Side-chain substitutions in a nanobody against a LytTR family protein

The target was a LytTR family DNA-binding domain-containing protein from Brevundimonas, possibly a single domain of it: FWLAGERQRRVREPAPPATFEIRDGARRLRVPVRDIVAVSSAGNYVEFRLEDGRRPLMRATLASIEAALGAQGLIRVHRAWVIHPARVTALAPDGSGDWTVQLGDLAVPLSRRFPQALAALRTDAVPEAT

The starting binder was a 117-residue nanobody: QVQLQESGGGLVQPGGSLRLSCAASGSGGFFAILGWYRQAPGKQRELVAAIGVLGKAKYADSVKGRFTISRDNAKNTVYLQMNSLKPEDTAVYYCTAININTLAEYWGQGTQVTVSS

Computed backbone of the complex, before any changes:
């Protein structure tokens, strides 16, 4: 802020961090989206991998999670995985045409069927100015 | 609403340096691709640099070796270190961000960089 009084009259407050509600049966757990490392499919459920090590389950499809969290920047990398790109620590080809995404201690497959996810992690999709 | 706020522009002599910063705020979430464009008067916008999540960068040929892009993923912030500035670097510099899922492109308001003796 340049001058608190003058500038604040015309500048809105910073938005609070985005959160997501995980509904695990009757229990409701609201977490910051930045704390969601990854989400995997588990039958009729999805399993969240939170930064603090918790792994809550929620009855949902992975497609519904992708839709709900995509606007927050989480990306689908595999038919069974959505990840938070800010948590990625490494990316390496696995020799099959697919890739392994490292999220700290968690290794997640990135399928060649998700080329936009690969491009986003590698910076291949930079738009032209025109 | 996503807001990109540039800072660090100004007037500098040829051969000088500036560091631009841009913080993304609001409800737009994390951006896998961040970048800088510039536009001089009467010219088209051109890409200066872009950077991905893992720190891989692309540069325009005209700035390679002189400019360095970097990012802080925890702060959702991108930086442009501009060294060995030349008069032809004079432009309005825009921070850009892309949500790869929605393909939405976000642009800052721009910061003026003027390189003049």
């Amino acid at each position: 802020f340049w001058l608190a009084g003058e500038r604040q009259r015309r500048v809105r407050e910073p938005a609070p961090p985005a959160t997501f509600e995980i509904r695990d049966g009757a229990r409701r757990l609201r977490v910051p989206v930045r704390d969601i490392v990854a989400v995997s499919s588990a039958g009729n459920y999805v399993e969240f991998r939170l930064e603090d090590g918790r792994r809550p389950l929620m009855r949902a499809t992975l497609a519904s999670i992708e839709a709900a969290l995509g606007a927050q920047g989480l990306i689908r990398v595999h038919r069974a995985w959505v990840i938070h790109p800010a948590r990625v620590t490494a990316l390496a080809p696995d020799g099959s045409g697919d890739w392994t995404v490292q999220l700290g201690d968690l290794a997640v497959p990135l399928s060649r069927r998700f080329p936009q996810a690969l491009a986003a992690l590698r910076t291949d999709a930079v738009p032209e100015a025109t | 609403q996503v807001q990109l706020q540039e800072s660090g522009g100004g007037l500098v002599q040829p051969g000088g340096s500036l560091r631009l910063s841009c913080a993304a705020s609001g409800s737009g979430g994390f951006f896998a691709i961040l970048g800088w464009y510039r536009q001089a008067p009467g010219k088209q916008r051109e890409l200066v640099a872009a950077i991905g999540v893992l720190g891989k960068a692309k540069y325009a040929d005209s700035v390679k070796g002189r400019f360095t892009i970097s990012r802080d993923n925890a702060k959702n912030t991108v930086y442009l270190q501009m060294n060995s500035l030349k008069p032809e670097d004079t432009a309005v510099y825009y921070c850009t961000a892309i949500n790869i899922n929605t393909l939405a492109e976000y642009w800052g308001q721009g910061t003026q960089v003027t390189v003049s003796s």

The site brought together the target's helical segments at G70 to Q72, P85 to A86 and A120 to L121, along with neighboring strands and a loop near the C-terminus. All three binder CDRs touched it. Residues are numbered sequentially along each chain, not by an antibody scheme. Every structure and binding outcome here came from computational prediction, and none was measured. Each round was built on and compared with the reference, the best design up to that point.

Round 1 made V53M in CDR2, where the valine packed against target P85 and L121. The substitution was predicted to be strongly deleterious. No reliable binding pose emerged, which suggested that the space suited a compact, branched side chain better than a long, flexible one.

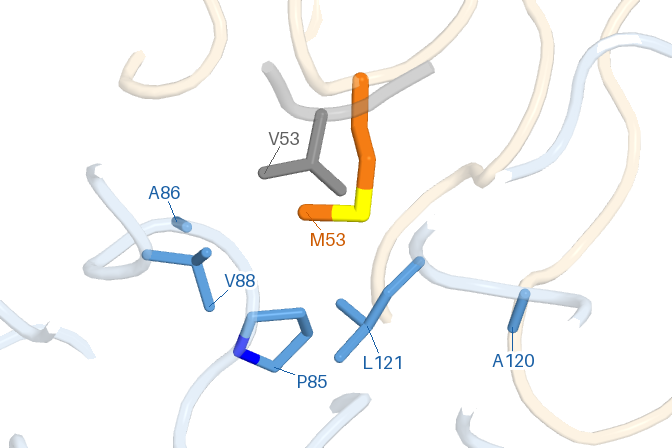
V53M near target P85 and L121, with the old side chain in gray, the new one in orange and target residues in blue. These views use one predicted model apiece and draw its polar contacts as dashes; only those that persist from model to model count as bonds in the text.

Round 2 tested L54D, replacing a CDR2 leucine that only grazed target V88, T89, L91 and L121. The prediction was that this was very harmful, and the complex could not be placed with confidence. A charged carboxylate probably paid a high price for giving up water beside this largely nonpolar patch.

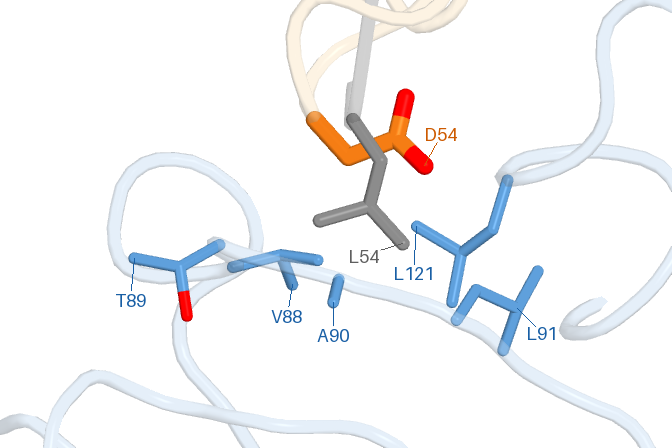
L54D beside target V88, T89, L91 and L121.

Round 3 introduced N101S in CDR3. The asparagine packed against target G70 and hydrogen-bonded to the backbone of G70 and L74. The substitution was predicted to be beneficial, and this design became the reference. Serine kept the packing without the hydrogen bonds. Elsewhere, binder I33 met target A120, binder I100 met target I75, and the backbone of binder G52 bonded to target T123, while binder K58 lost target V126. The smaller residue may have let the loops settle more closely.

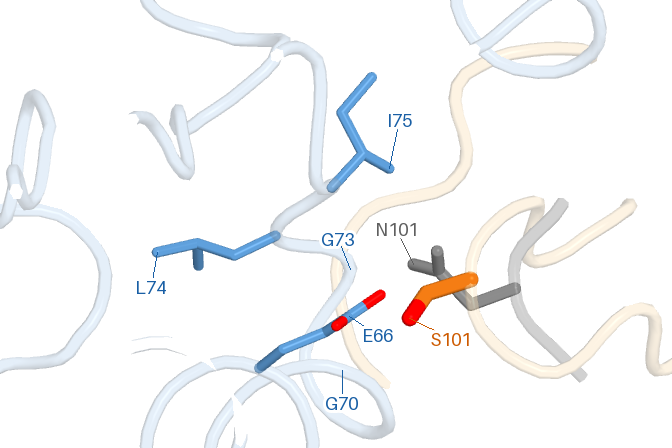
N101S with target G70, L74 and I75.

Round 4 made F30T in CDR1. The phenylalanine lay against target H84, P85 and A86, and its backbone hydrogen-bonded to that of target Q72. Threonine was predicted to be highly deleterious, leaving no trustworthy pose. It was probably too small to cover the surface that the ring had occupied.

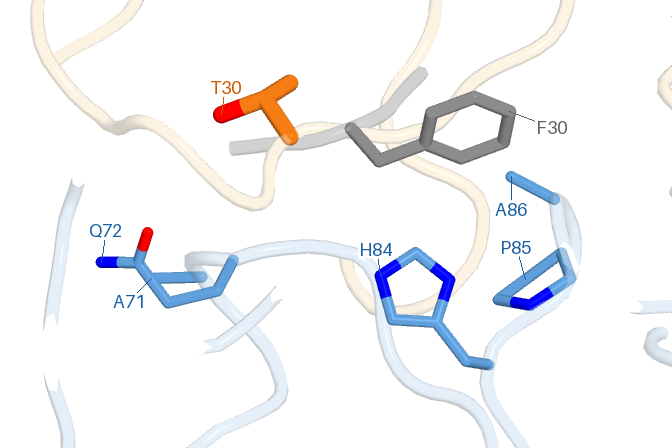
F30T with target Q72, H84, P85 and A86.

Round 5 put F30P at the same position, exchanging the ring that lay on target H84 to A86 for proline. This too was predicted to be very harmful, and the binding mode was unresolved. Proline lacks an amide hydrogen and restricts the backbone, so it may have disturbed the bond to target Q72 as well as the packing.

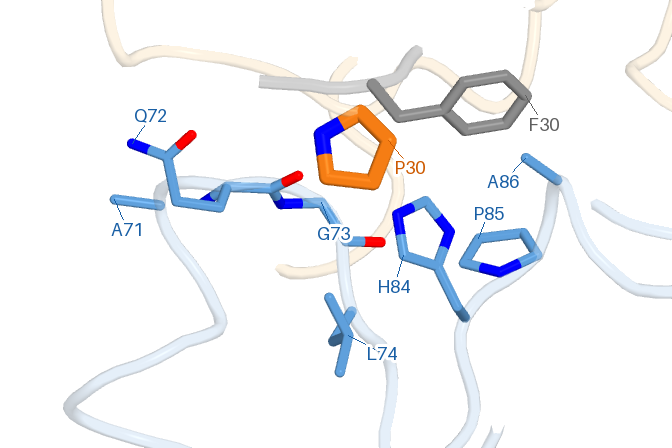
F30P laid onto the earlier design's pose, near target Q72, H84, P85 and A86.

Round 6 combined N99K and L103V in CDR3. The asparagine hydrogen-bonded to the backbone of target G70 and A71, while the leucine brushed target Q116. Together they were predicted to be severely deleterious, with no dependable pose. Lysine may have been unable to reproduce the short amide's bonds, but the effects of the two substitutions could not be separated.

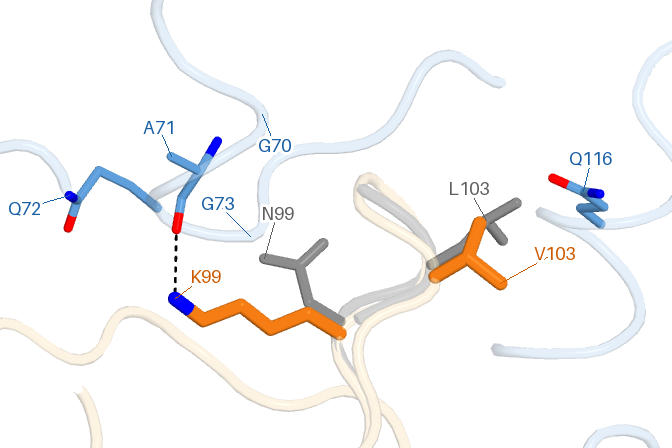
N99K and L103V with target G70, A71 and Q116.

Round 7 shortened a CDR3 side chain with I100V. The isoleucine packed against target I75, Q116 and A120. The change was predicted to be harmful. Valine kept I75 but otherwise lay against target G73 and P85. Binder A32, N73 and I98 gained contacts, whereas binder F30 lost target H84 and its bond to Q72, and binder I33 lost target A120. The binder appeared to have shifted at the expense of CDR1.

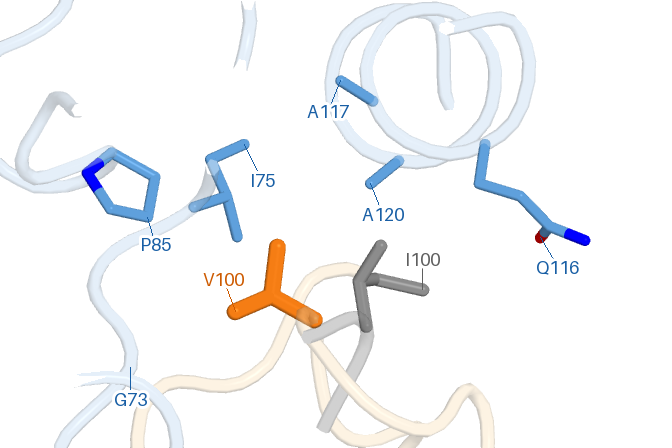
I100V among target G73, I75, P85, Q116 and A120.

Round 8 tried F30R, again replacing the phenylalanine that rested on target H84, P85 and A86. A large deleterious effect was predicted, and no convincing complex formed. Arginine offered bulk, but its charge and flexibility probably made it a poor stand-in for a nonpolar ring.

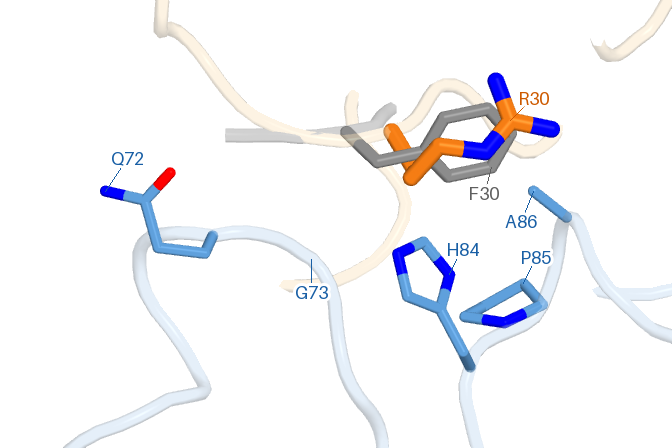
F30R near target Q72, H84, P85 and A86.

Round 9 presented a different ring to the same target residues with F30H. Histidine was predicted to be very harmful, and its pose remained uncertain. Taken together, the substitutions at this position suggested a need for a large, flat, hydrophobic face, which the smaller and more polar imidazole did not supply.

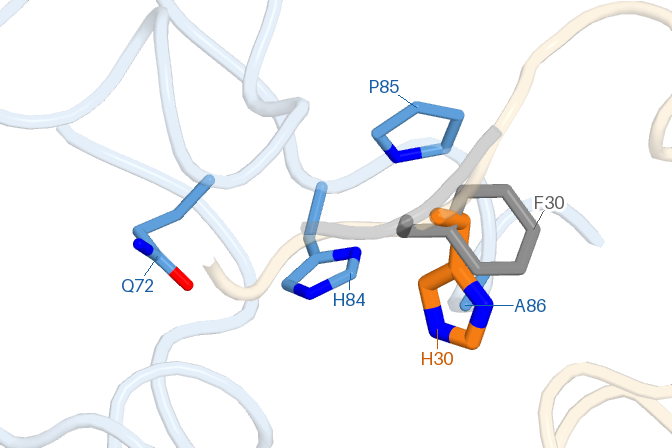
F30H laid onto the earlier design's pose, beside target H84, P85 and A86.

Round 10 paired A32S in CDR1 with K56N in CDR2. The alanine lightly touched target A120, and the lysine lightly touched target R122 and T123. The pair was predicted to be helpful, and both entered the reference. S32 skimmed target I75, P85 and A120. The backbone of N56 bonded to target T123, as binder G52 ceased to do so, and binder S101 gained a bond to the backbone of target L74. Removing a positive charge near target R122 may have helped, although neither substitution was tested alone.

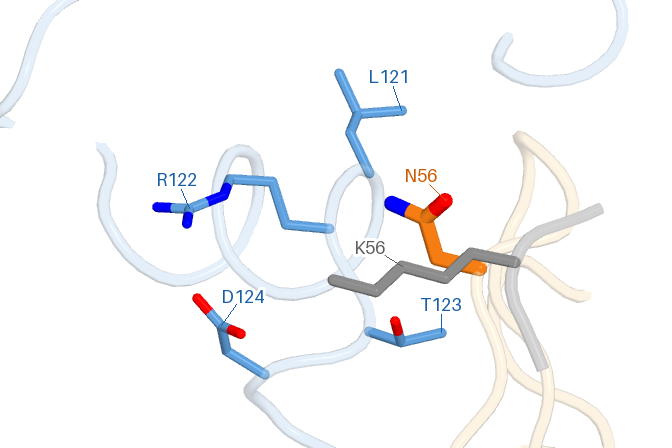
K56N beside target R122, T123 and D124.

Round 11 made A104K at a CDR3 position with no persistent target contact. It was predicted to be neutral and was not kept. The lysine likewise found no partner, and a new backbone hydrogen bond between binder V53 and target A120 brought no evident advantage.

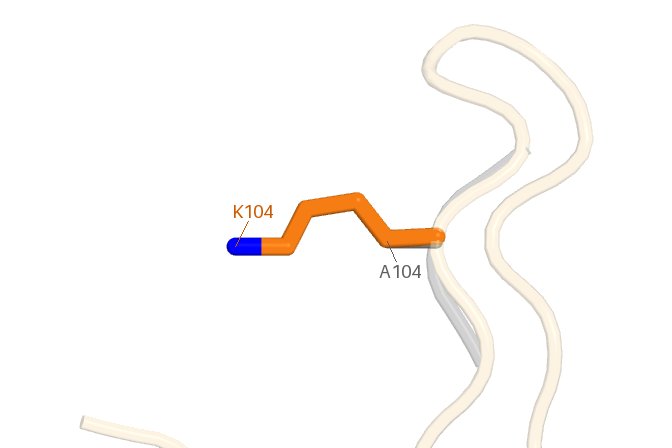
A104K, with no target residue close enough to be drawn.

Round 12 introduced I100H, where the isoleucine now packed against target I75 and A120. The substitution was predicted to be strongly deleterious, and no reliable pose was found. A rigid, polar ring probably fitted poorly between these nonpolar residues.

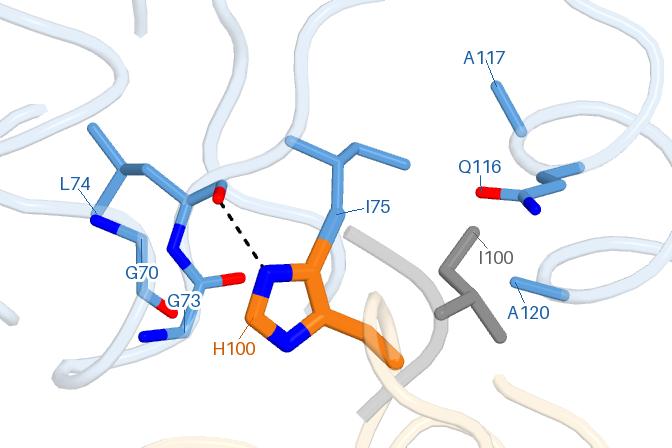
I100H near target I75, Q116 and A120.

Round 13 removed that same side chain from between target I75 and A120 with I100G. Glycine was predicted to be beneficial and was carried forward. It made only faint contact with those residues, but binder S32 now packed against target A120. In the binder framework, Y37 reached target T130 and L47 formed a backbone hydrogen bond with target E128. Since valine had fared worse than isoleucine, smaller size alone was not the explanation. Glycine's backbone freedom may have allowed a seating that the other residues hindered.

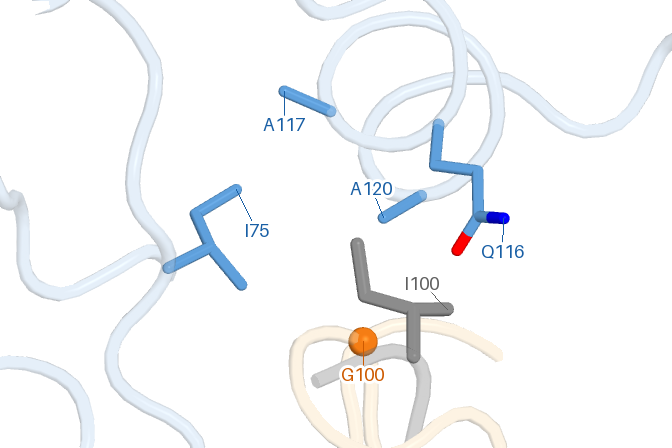
I100G with target I75, Q116 and A120.

Round 14 tested S27T in CDR1, where the serine was by then only marginally in contact with target Q72. The extra methyl group was predicted to be harmless but no improvement, so the reference stood. Threonine grazed target A15 and Q72, consistent with a tolerant position at the rim.

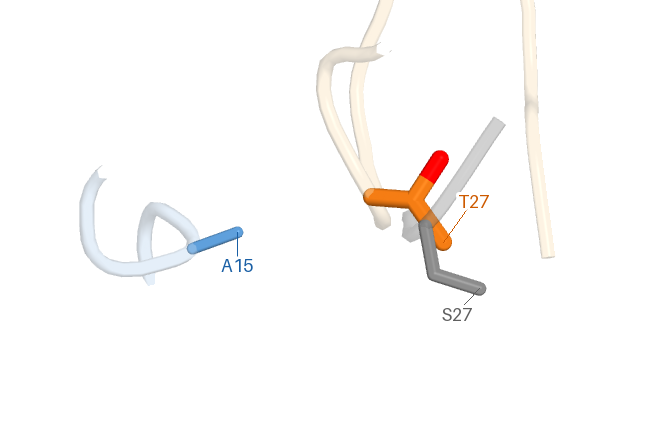
S27T near target A15.

Round 15 repeated A104K, now alongside binder G100, with the alanine still lacking a steady target contact. This time it was predicted to be helpful, and the lysine joined the reference. K104 had no steady partner either, although binder K58 gained packing against target E128. The contacts did not explain the improvement well, and the contrast with round 11 suggested a dependence on background.

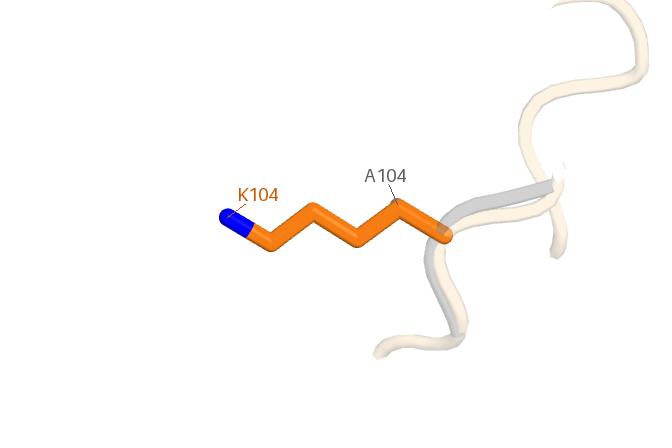
A104K, again with no target residue near enough to be shown.

Round 16 made L103I, replacing a leucine that now packed against target Q116. The prediction was neutral, and the leucine was retained. Isoleucine made the same contact, so the position of the branch seemed to matter little.

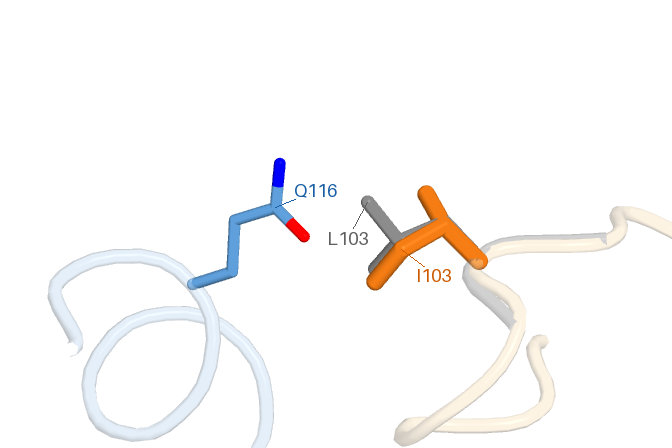
L103I against target Q116.

The best design overall came from round 15 and carried A32S, K56N, I100G, N101S and A104K. It was predicted to be far better than the start, with a confidently modelled interface. Its sequence was: QVQLQESGGGLVQPGGSLRLSCAASGSGGFFSILGWYRQAPGKQRELVAAIGVLGNAKYADSVKGRFTISRDNAKNTVYLQMNSLKPEDTAVYYCTAINGSTLKEYWGQGTQVTVSS

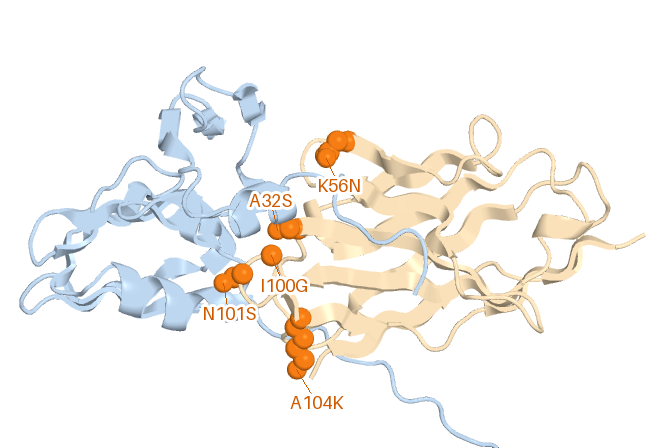
The whole final complex, with the target in pale blue, the binder in pale orange and the side chains that differ from the start as orange spheres.

For this target, the predictions favored phenylalanine at binder position 30, covering target H84 to A86, a compact valine at 53 against target P85, and a nonpolar leucine at 54 beside target V88 to A90. In CDR3 they favored glycine at 100 and serine at 101, with N99 and S101 hydrogen-bonding to the target backbone at G70, A71 and L74. The final model also laid the target's C-terminal loop along binder Y37, Q44, R45, L47, A50 and K58, with several hydrogen bonds to its backbone, though no substitution probed these positions.

Binder positions 27 and 103 tolerated conservative changes, S32 and N56 were supported only as a pair, and K104 helped only in the design containing G100. The predictions argued against every tested replacement of F30, methionine at 53, aspartate at 54, valine or histidine at 100, and the combination of N99K with L103V.